Nanobody swaps against an SseB-like protein

The target is a type III secretion system SseB-like protein from Micrococcales.

Target sequence: MEGTEIAADDAAFRSDSLASALEAQDTVAVALALRNDGVIVPLLDVEGPVQVRVFRRGDADKYMLLLFSSAATYVTMVPEESDHRVLKYDAATLLEFLQQNVGVLEAVWFDVAGPHAMQAAPEDVIAALELPRAE

Starting nanobody, numbered sequentially along the chain: QVQLQESGGGLVQPGGSLRLSCAASGSTTRIIFQGWYRQAPGKQREQVATILLGGNTFYADSVKGRFTISRDNAKNTVYLQMNSLKPEDTAVYYCNAETLGVDGIFEESWGQGTQVTVSS

In silico complex, binder last:
Amino acid sequence: MEGTEIAADDAAFRSDSLASALEAQDTVAVALALRNDGVIVPLLDVEGPVQVRVFRRGDADKYMLLLFSSAATYVTMVPEESDHRVLKYDAATLLEFLQQNVGVLEAVWFDVAGPHAMQAAPEDVIAALELPRAE
Amino acid sequence: QVQLQESGGGLVQPGGSLRLSCAASGSTTRIIFQGWYRQAPGKQREQVATILLGGNTFYADSVKGRFTISRDNAKNTVYLQMNSLKPEDTAVYYCNAETLGVDGIFEESWGQGTQVTVSS
Repeated sequence: MEGTEIAADDAAFRSDSLASALEAQDTVAVALALRNDGVIVPLLDVEGPVQVRVFRRGDADKYMLLLFSSAATYVTMVPEESDHRVLKYDAATLLEFLQQNVGVLEAVWFDVAGPHAMQAAPEDVIAALELPRAE
Repeated sequence: QVQLQESGGGLVQPGGSLRLSCAASGSTTRIIFQGWYRQAPGKQREQVATILLGGNTFYADSVKGRFTISRDNAKNTVYLQMNSLKPEDTAVYYCNAETLGVDGIFEESWGQGTQVTVSS
């Protein structure tokens, strides 16, 4: 394993419903997958509290939040790194993170290095996660 | 690092077509974003078309349906097919590539630019 302690096909570290929604390029299905399943979030390799790894283009003053349908699609973006730390966020955790950080985020990308990448505005993801739940 | 060389610019009549090419060399296997930007006199550089490592493409609204970005991985070359050209498309077109650095900052590479002039 490429230095990661996480098996790429482990259900705790993938969302098959998100992967399918991205393959279809269906924004409603993506929102449902985020609400009903979750998303893989890359982490900084640091001691102490868990910290989400965010990314930045060139000299931009705001960051991108890169989210993944699986640990495998994250490893594809950073295959030369020896440590690939991820967590799976549920809807509530993702919403809280976005609300706390929307002021410093310029974009959300899903599976940016994969065959079915999708970009979203952070505010649109927040709005999708805030919709009333179905029973 | 990545080095980029554009070609294919020139003078064309309104309604005409041009195809720009951008040949990449160096460490090309980890380019996450590739694409084209343009800058008209007195204006800021603007995104035109982007192609991702996985093949997905994105376009500025002003060029949708007229421009097509594509990539030939065997030649490490990205193309911009520009159809139905308008005087408003007159600009220097720059090829761009972005690779992820170890610190989470994407490293940008730019070509020197190629002039496209749309005039009767």

All structures and binding changes described here are computational predictions, not experimental observations.

If we introduce leucine in place of the binder's Phe33 and asparagine in place of its Leu100, the prediction is much looser binding. Phe33 originally rests against target Arg57, Trp109 and Val112, and Leu100 against target Phe55 and Met77. The candidate cannot be placed reliably on the target, so its contacts are unknown, and neither swap can be blamed alone.

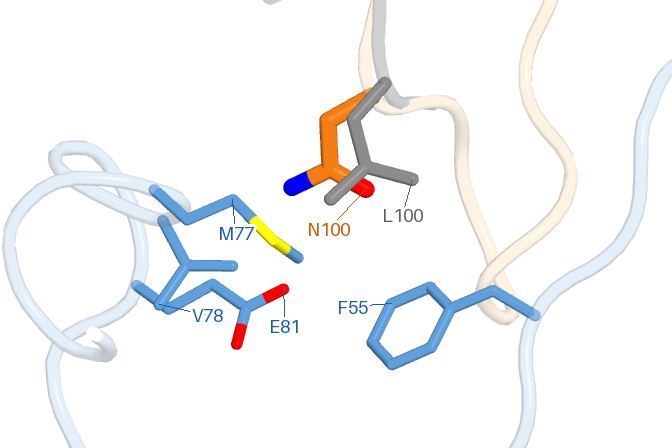
Asparagine (orange) in place of binder Leu100 (gray), with target Phe55, Met77, Val78 and Glu81 in blue. In every panel, a dashed line is a polar contact in that particular model; the text counts only contacts that most of the models share.

In simulations of the complex, the candidate with isoleucine in place of binder Leu52 and phenylalanine in place of Gly54 is predicted to bind far less favorably than the starting design. Leu52 lies against target Trp109, while Gly54 grazes the target loop from Ala113 to Pro115. A ring might crowd that loop, but no dependable structure emerges to show which swap matters.

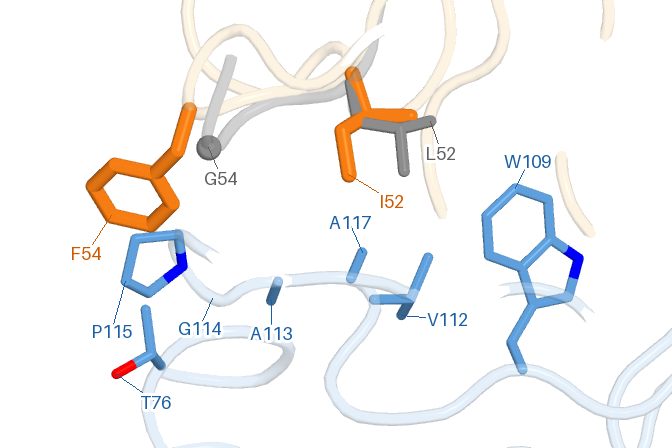
Isoleucine in place of binder Leu52 and phenylalanine in place of Gly54, with target Trp109 and Val112 to Pro115.

As for asparagine in place of Glu108, the binder is predicted to end up binding better. This CDR3 glutamate sits against target Gly58, whereas the asparagine only brushes Gly58 and Asp59. Removing a negative charge near the target's aspartate plausibly relieves repulsion. This candidate becomes the working design.

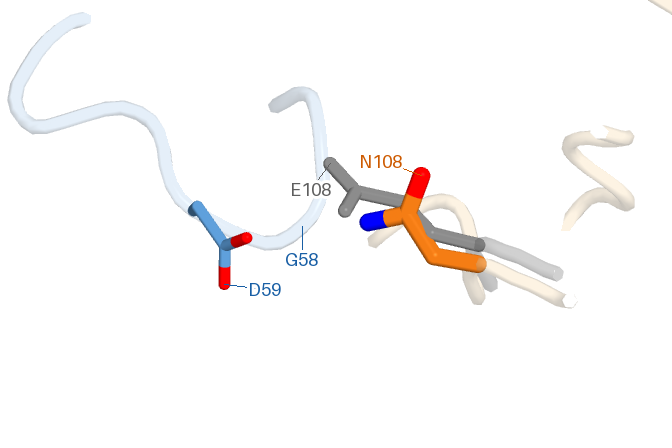
Asparagine in place of binder Glu108, with target Gly58 and Asp59.

With leucine in place of binder Phe33 as the only swap, computed binding comes out far weaker than for the working design. No trustworthy complex is obtained, but the smaller, nonaromatic leucine probably cannot span target Arg57, Trp109 and Val112 as the CDR1 ring does. This swap could by itself account for the first candidate's result.

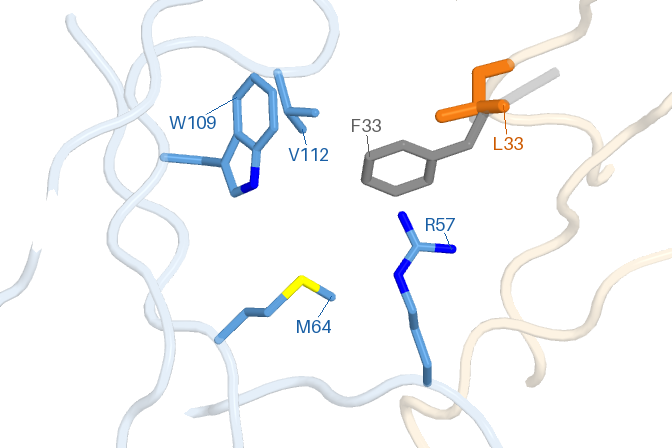
Leucine in place of binder Phe33, with target Arg57, Met64, Trp109 and Val112.

Serine in place of binder Thr29 has essentially no predicted effect on binding. Neither residue keeps steady contact with the target, and although neighboring Arg30 stops leaning on target Glu80, that appears to cost little. Threonine stays.

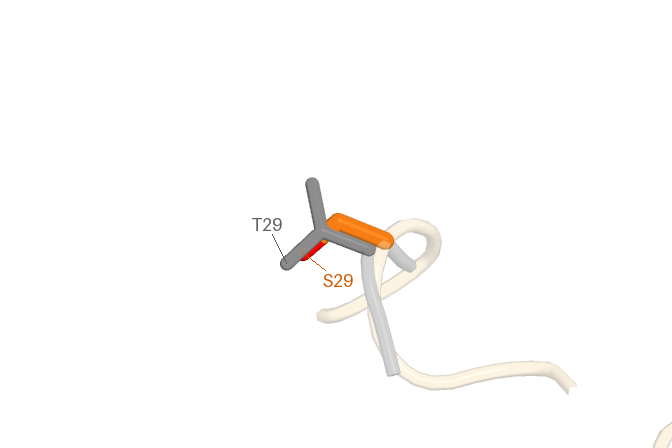
Serine in place of binder Thr29, with no target residue near enough to draw.

If we introduce lysine in place of binder Thr99 and aspartate in place of Gly104, we can expect tighter binding. Position 99 has no lasting target contact before or after. Asp104 keeps the glycine's backbone hydrogen bond to target Arg56, adds packing against Arg53 and Phe55, and forms a salt bridge with Arg53. Binder Arg30 also gains a salt bridge with target Glu81, though it now lies near the like-charged Arg53. The aspartate's charge pairing is the likelier cause, but the swaps are not tested separately. Both enter the working design.

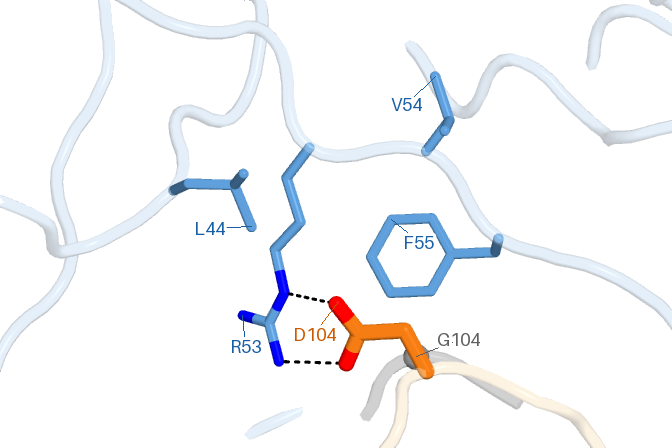
Aspartate in place of binder Gly104, with target Leu44, Arg53, Val54 and Phe55.

In simulations, the candidate with phenylalanine in place of binder Leu100 is predicted to bind less favorably than the working design. The ring still meets target Phe55 and also reaches Val78, but binder Arg30 loses its packing with target Glu80 and its salt bridge with Glu81, while moving clear of Arg53. The extra bulk may disturb that neighborhood.

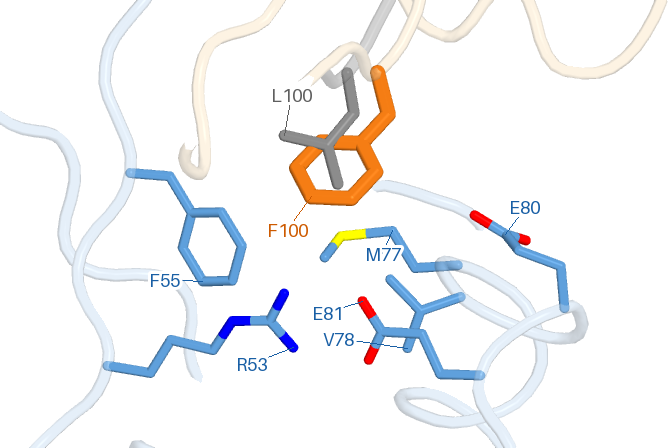
Phenylalanine in place of binder Leu100, with target Phe55, Val78, Glu80 and Glu81.

As for aspartate in place of Gly54, the modelled binder ends up binding worse. The aspartate presses against target Gly114 and Pro115 and hydrogen bonds to the backbone of Ala117, but binder Asn56 loses its packing with target His116 and Ala117. A side chain here seems to gain contacts at its CDR2 neighbor's expense.

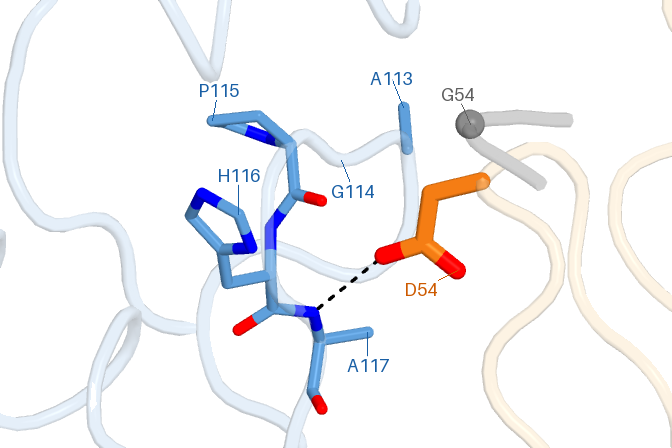
Aspartate in place of binder Gly54, with target Ala113 to Ala117.

With tryptophan in place of binder Phe106, predicted binding comes out much weaker than for the working design. The backbone hydrogen bonds to target Arg56 and Gly58 survive, as does contact with Met64 and Leu66. However, the larger ring trades target Phe55 for Arg56 and Arg57, and binder Ile32 loses target Met77. This suggests a hydrophobic site that fits phenylalanine closely.

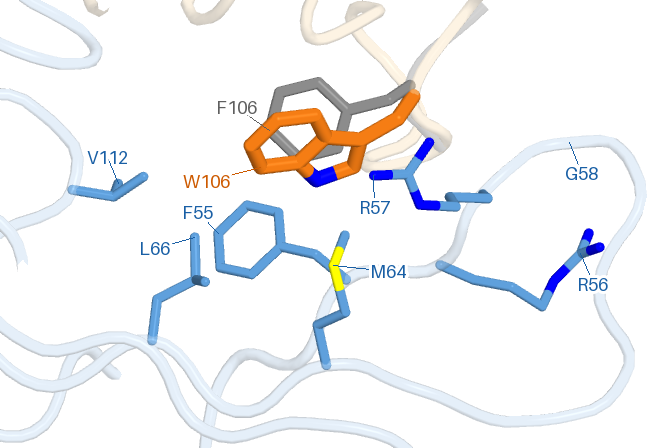
Tryptophan in place of binder Phe106, with target Phe55 to Gly58, Met64 and Leu66.

Serine in place of binder Gly54, combined with tryptophan in place of Phe106, is computed to be strongly unfavorable. The binder's placement is too uncertain for contacts to be read. Since the tryptophan alone is already very costly, little can be concluded about the serine.

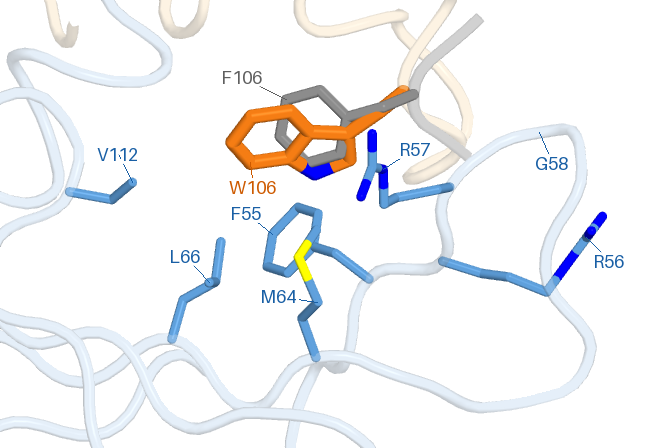
Tryptophan in place of binder Phe106, with target Phe55, Arg57, Met64 and Leu66.

If we introduce glycine in place of binder Arg30, predicted binding holds steady. The packing with target Glu80 and the salt bridge with Glu81 disappear, but so does the positive charge near target Arg53. The glycine skims target Pro79, and binder Thr29 settles against that proline. Gains and losses may cancel, and arginine is retained.

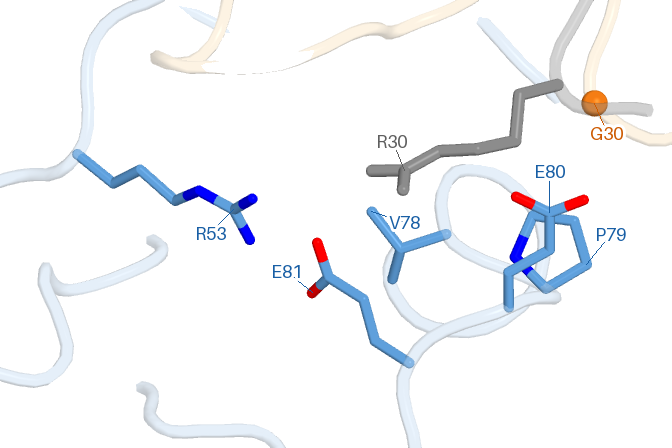
Glycine in place of binder Arg30, with target Arg53 and Val78 to Glu81.

In simulations, the candidate with phenylalanine in place of binder Asp104 is computed to bind far less favorably than the working design. The ring touches target Arg53, Phe55, Val78 and Glu81, but both the salt bridge with Arg53 and the backbone hydrogen bond to Arg56 are gone. Broader packing apparently cannot replace these polar links.

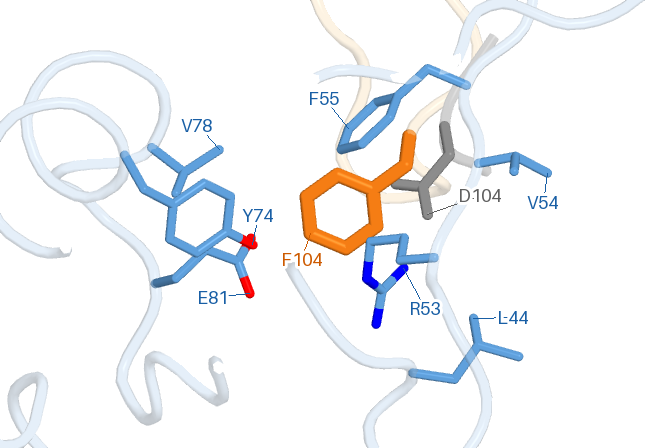
Phenylalanine in place of binder Asp104, with target Arg53, Phe55, Val78 and Glu81.

As for methionine in place of Phe33, the binder is expected to bind much worse. Methionine reaches target Trp109 but loses Arg57 and Val112, and new contacts from binder Glu98 and Phe106 to Arg57 do not compensate. Together with the leucine result, this suggests that the site needs a flat ring as well as hydrophobicity.

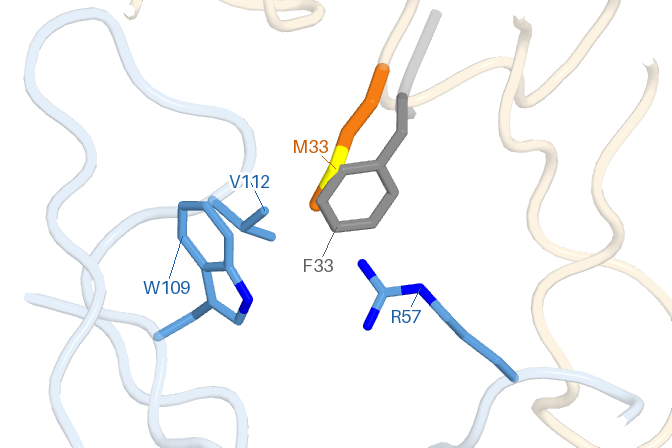
Methionine in place of binder Phe33, with target Arg57, Trp109 and Val112.

With tryptophan in place of binder Arg30 and tyrosine in place of Phe106, modelled binding comes out far weaker than for the working design. Trp30 lies along target Val78 to Glu81 and hydrogen bonds to Glu80, giving up the salt bridge with Glu81. Tyr106 keeps its backbone bonds and its contact with target Phe55 and Met64, but loses Leu66. A hydroxyl may suit that nonpolar site poorly, although either swap could be responsible.

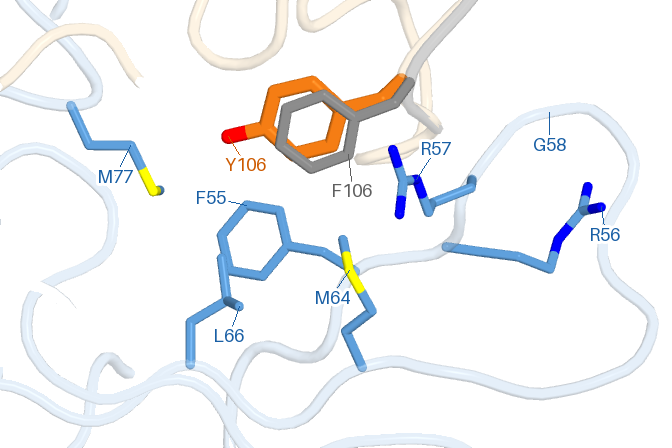
Tyrosine in place of binder Phe106, with target Phe55, Met64, Leu66 and Met77.

Tyrosine in place of binder Arg30 is predicted to be about neutral for binding. It covers target Val78, Pro79 and Glu80 and hydrogen bonds to the backbone of Glu80 and Glu81, perhaps offsetting the lost salt bridge. With glycine also tolerated, this position appears permissive. The working design keeps arginine.

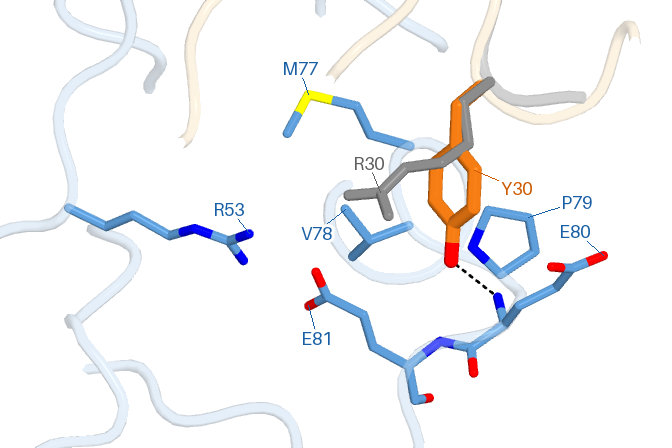
Tyrosine in place of binder Arg30, with target Arg53 and Met77 to Glu81.

If we introduce serine in place of binder Asn56, the model gives tighter binding. Serine keeps the hydrogen bonds to the backbone of target His116 and Ala117 and adds one to that of Pro115, though it no longer packs against His116. Binder Phe58 gains contact with target Ala117, and binder Phe33 with target Met64. The shorter side chain probably lets the surfaces fit more closely. This swap joins the working design.

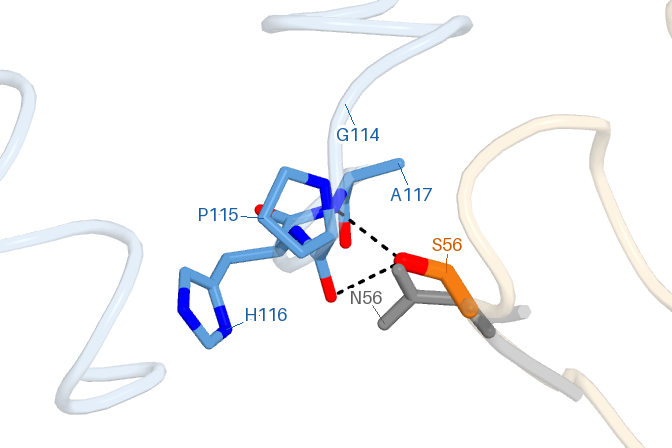
Serine in place of binder Asn56, with target Gly114 to Ala117.

In simulations, the candidate with tyrosine in place of binder Leu52 is predicted to bind much less favorably than the working design. Tyrosine stays on target Trp109 but exchanges Val112 for Ala117. Despite some new contacts elsewhere, binder Phe33 loses target Arg57 and Met64, and binder Ser56 loses its bond to target Pro115. The large ring seems to unseat its neighbors.

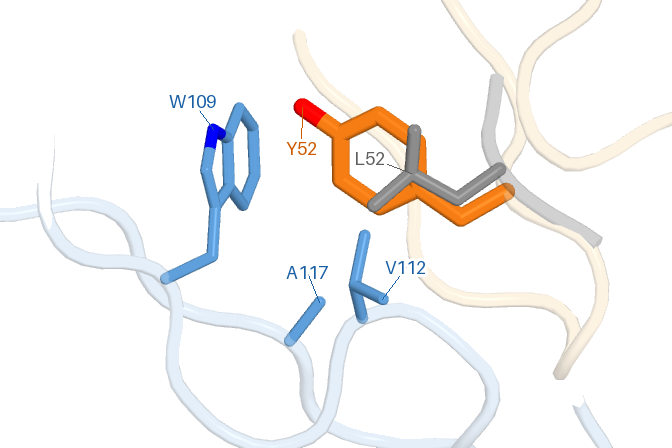
Tyrosine in place of binder Leu52, with target Trp109, Val112 and Ala117.

Serine in place of binder Asp104, together with tryptophan in place of Phe106, is predicted to be highly unfavorable. Serine offers target Arg53 a hydrogen bond instead of a salt bridge, and tryptophan again leaves target Phe55. Binder Arg30 also loses its bridge to target Glu81, and binder Phe33 its contact with target Arg57. The tryptophan could explain the drop alone, so the serine's share is uncertain.

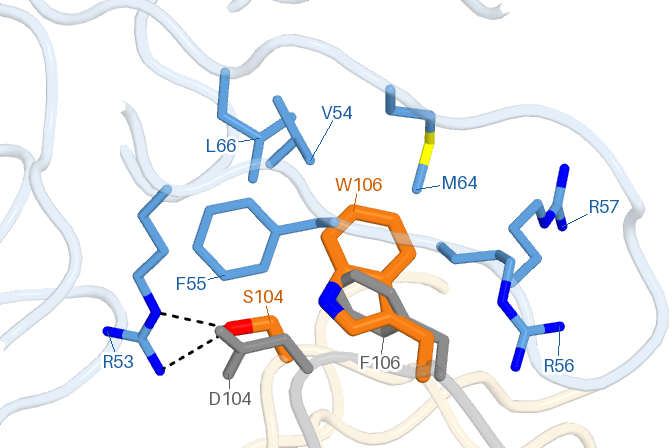
Serine in place of binder Asp104 and tryptophan in place of Phe106, with target Arg53 to Arg57, Met64 and Leu66.

The best design overall carries Ser56, Lys99, Asp104 and Asn108, and is predicted to bind far better than the starting nanobody.

Final sequence: QVQLQESGGGLVQPGGSLRLSCAASGSTTRIIFQGWYRQAPGKQREQVATILLGGSTFYADSVKGRFTISRDNAKNTVYLQMNSLKPEDTAVYYCNAEKLGVDDIFENSWGQGTQVTVSS

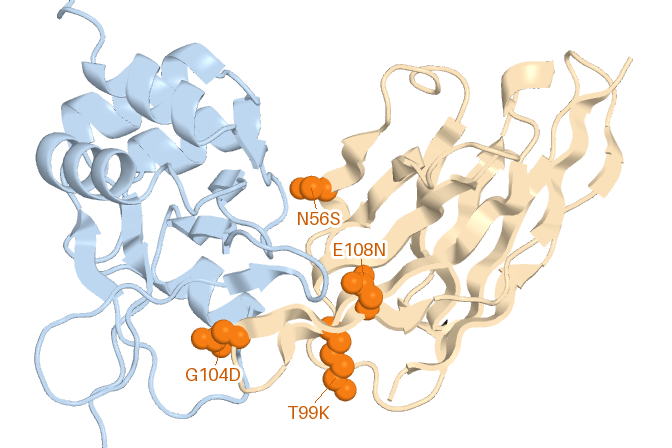
The whole final complex, with the target pale blue, the binder pale orange and the side chains that differ from the start as orange spheres.

The predictions favor a binder whose CDR3 pairs its backbone with target Arg56 and Gly58 through positions 104 and 106. Aspartate at 104, gained alongside Lys99, complements target Arg53, while binder Phe106 and Leu100 cover target Phe55, and a neutral asparagine at 108 suits the vicinity of target Asp59. Around target Trp109 and Val112, the preferred binder residues are phenylalanine at 33 and leucine at 52. The target loop from Ala113 to Ala117 is best met by small residues, with glycine at 54 and a hydrogen-bonding serine at 56. Binder positions 29 and 30 tolerate the single swaps tried. The predictions argue against larger rings at 52, 100 and 106, losing the ring at 33, aspartate at 54, and trading the charge at 104 for hydrophobic bulk.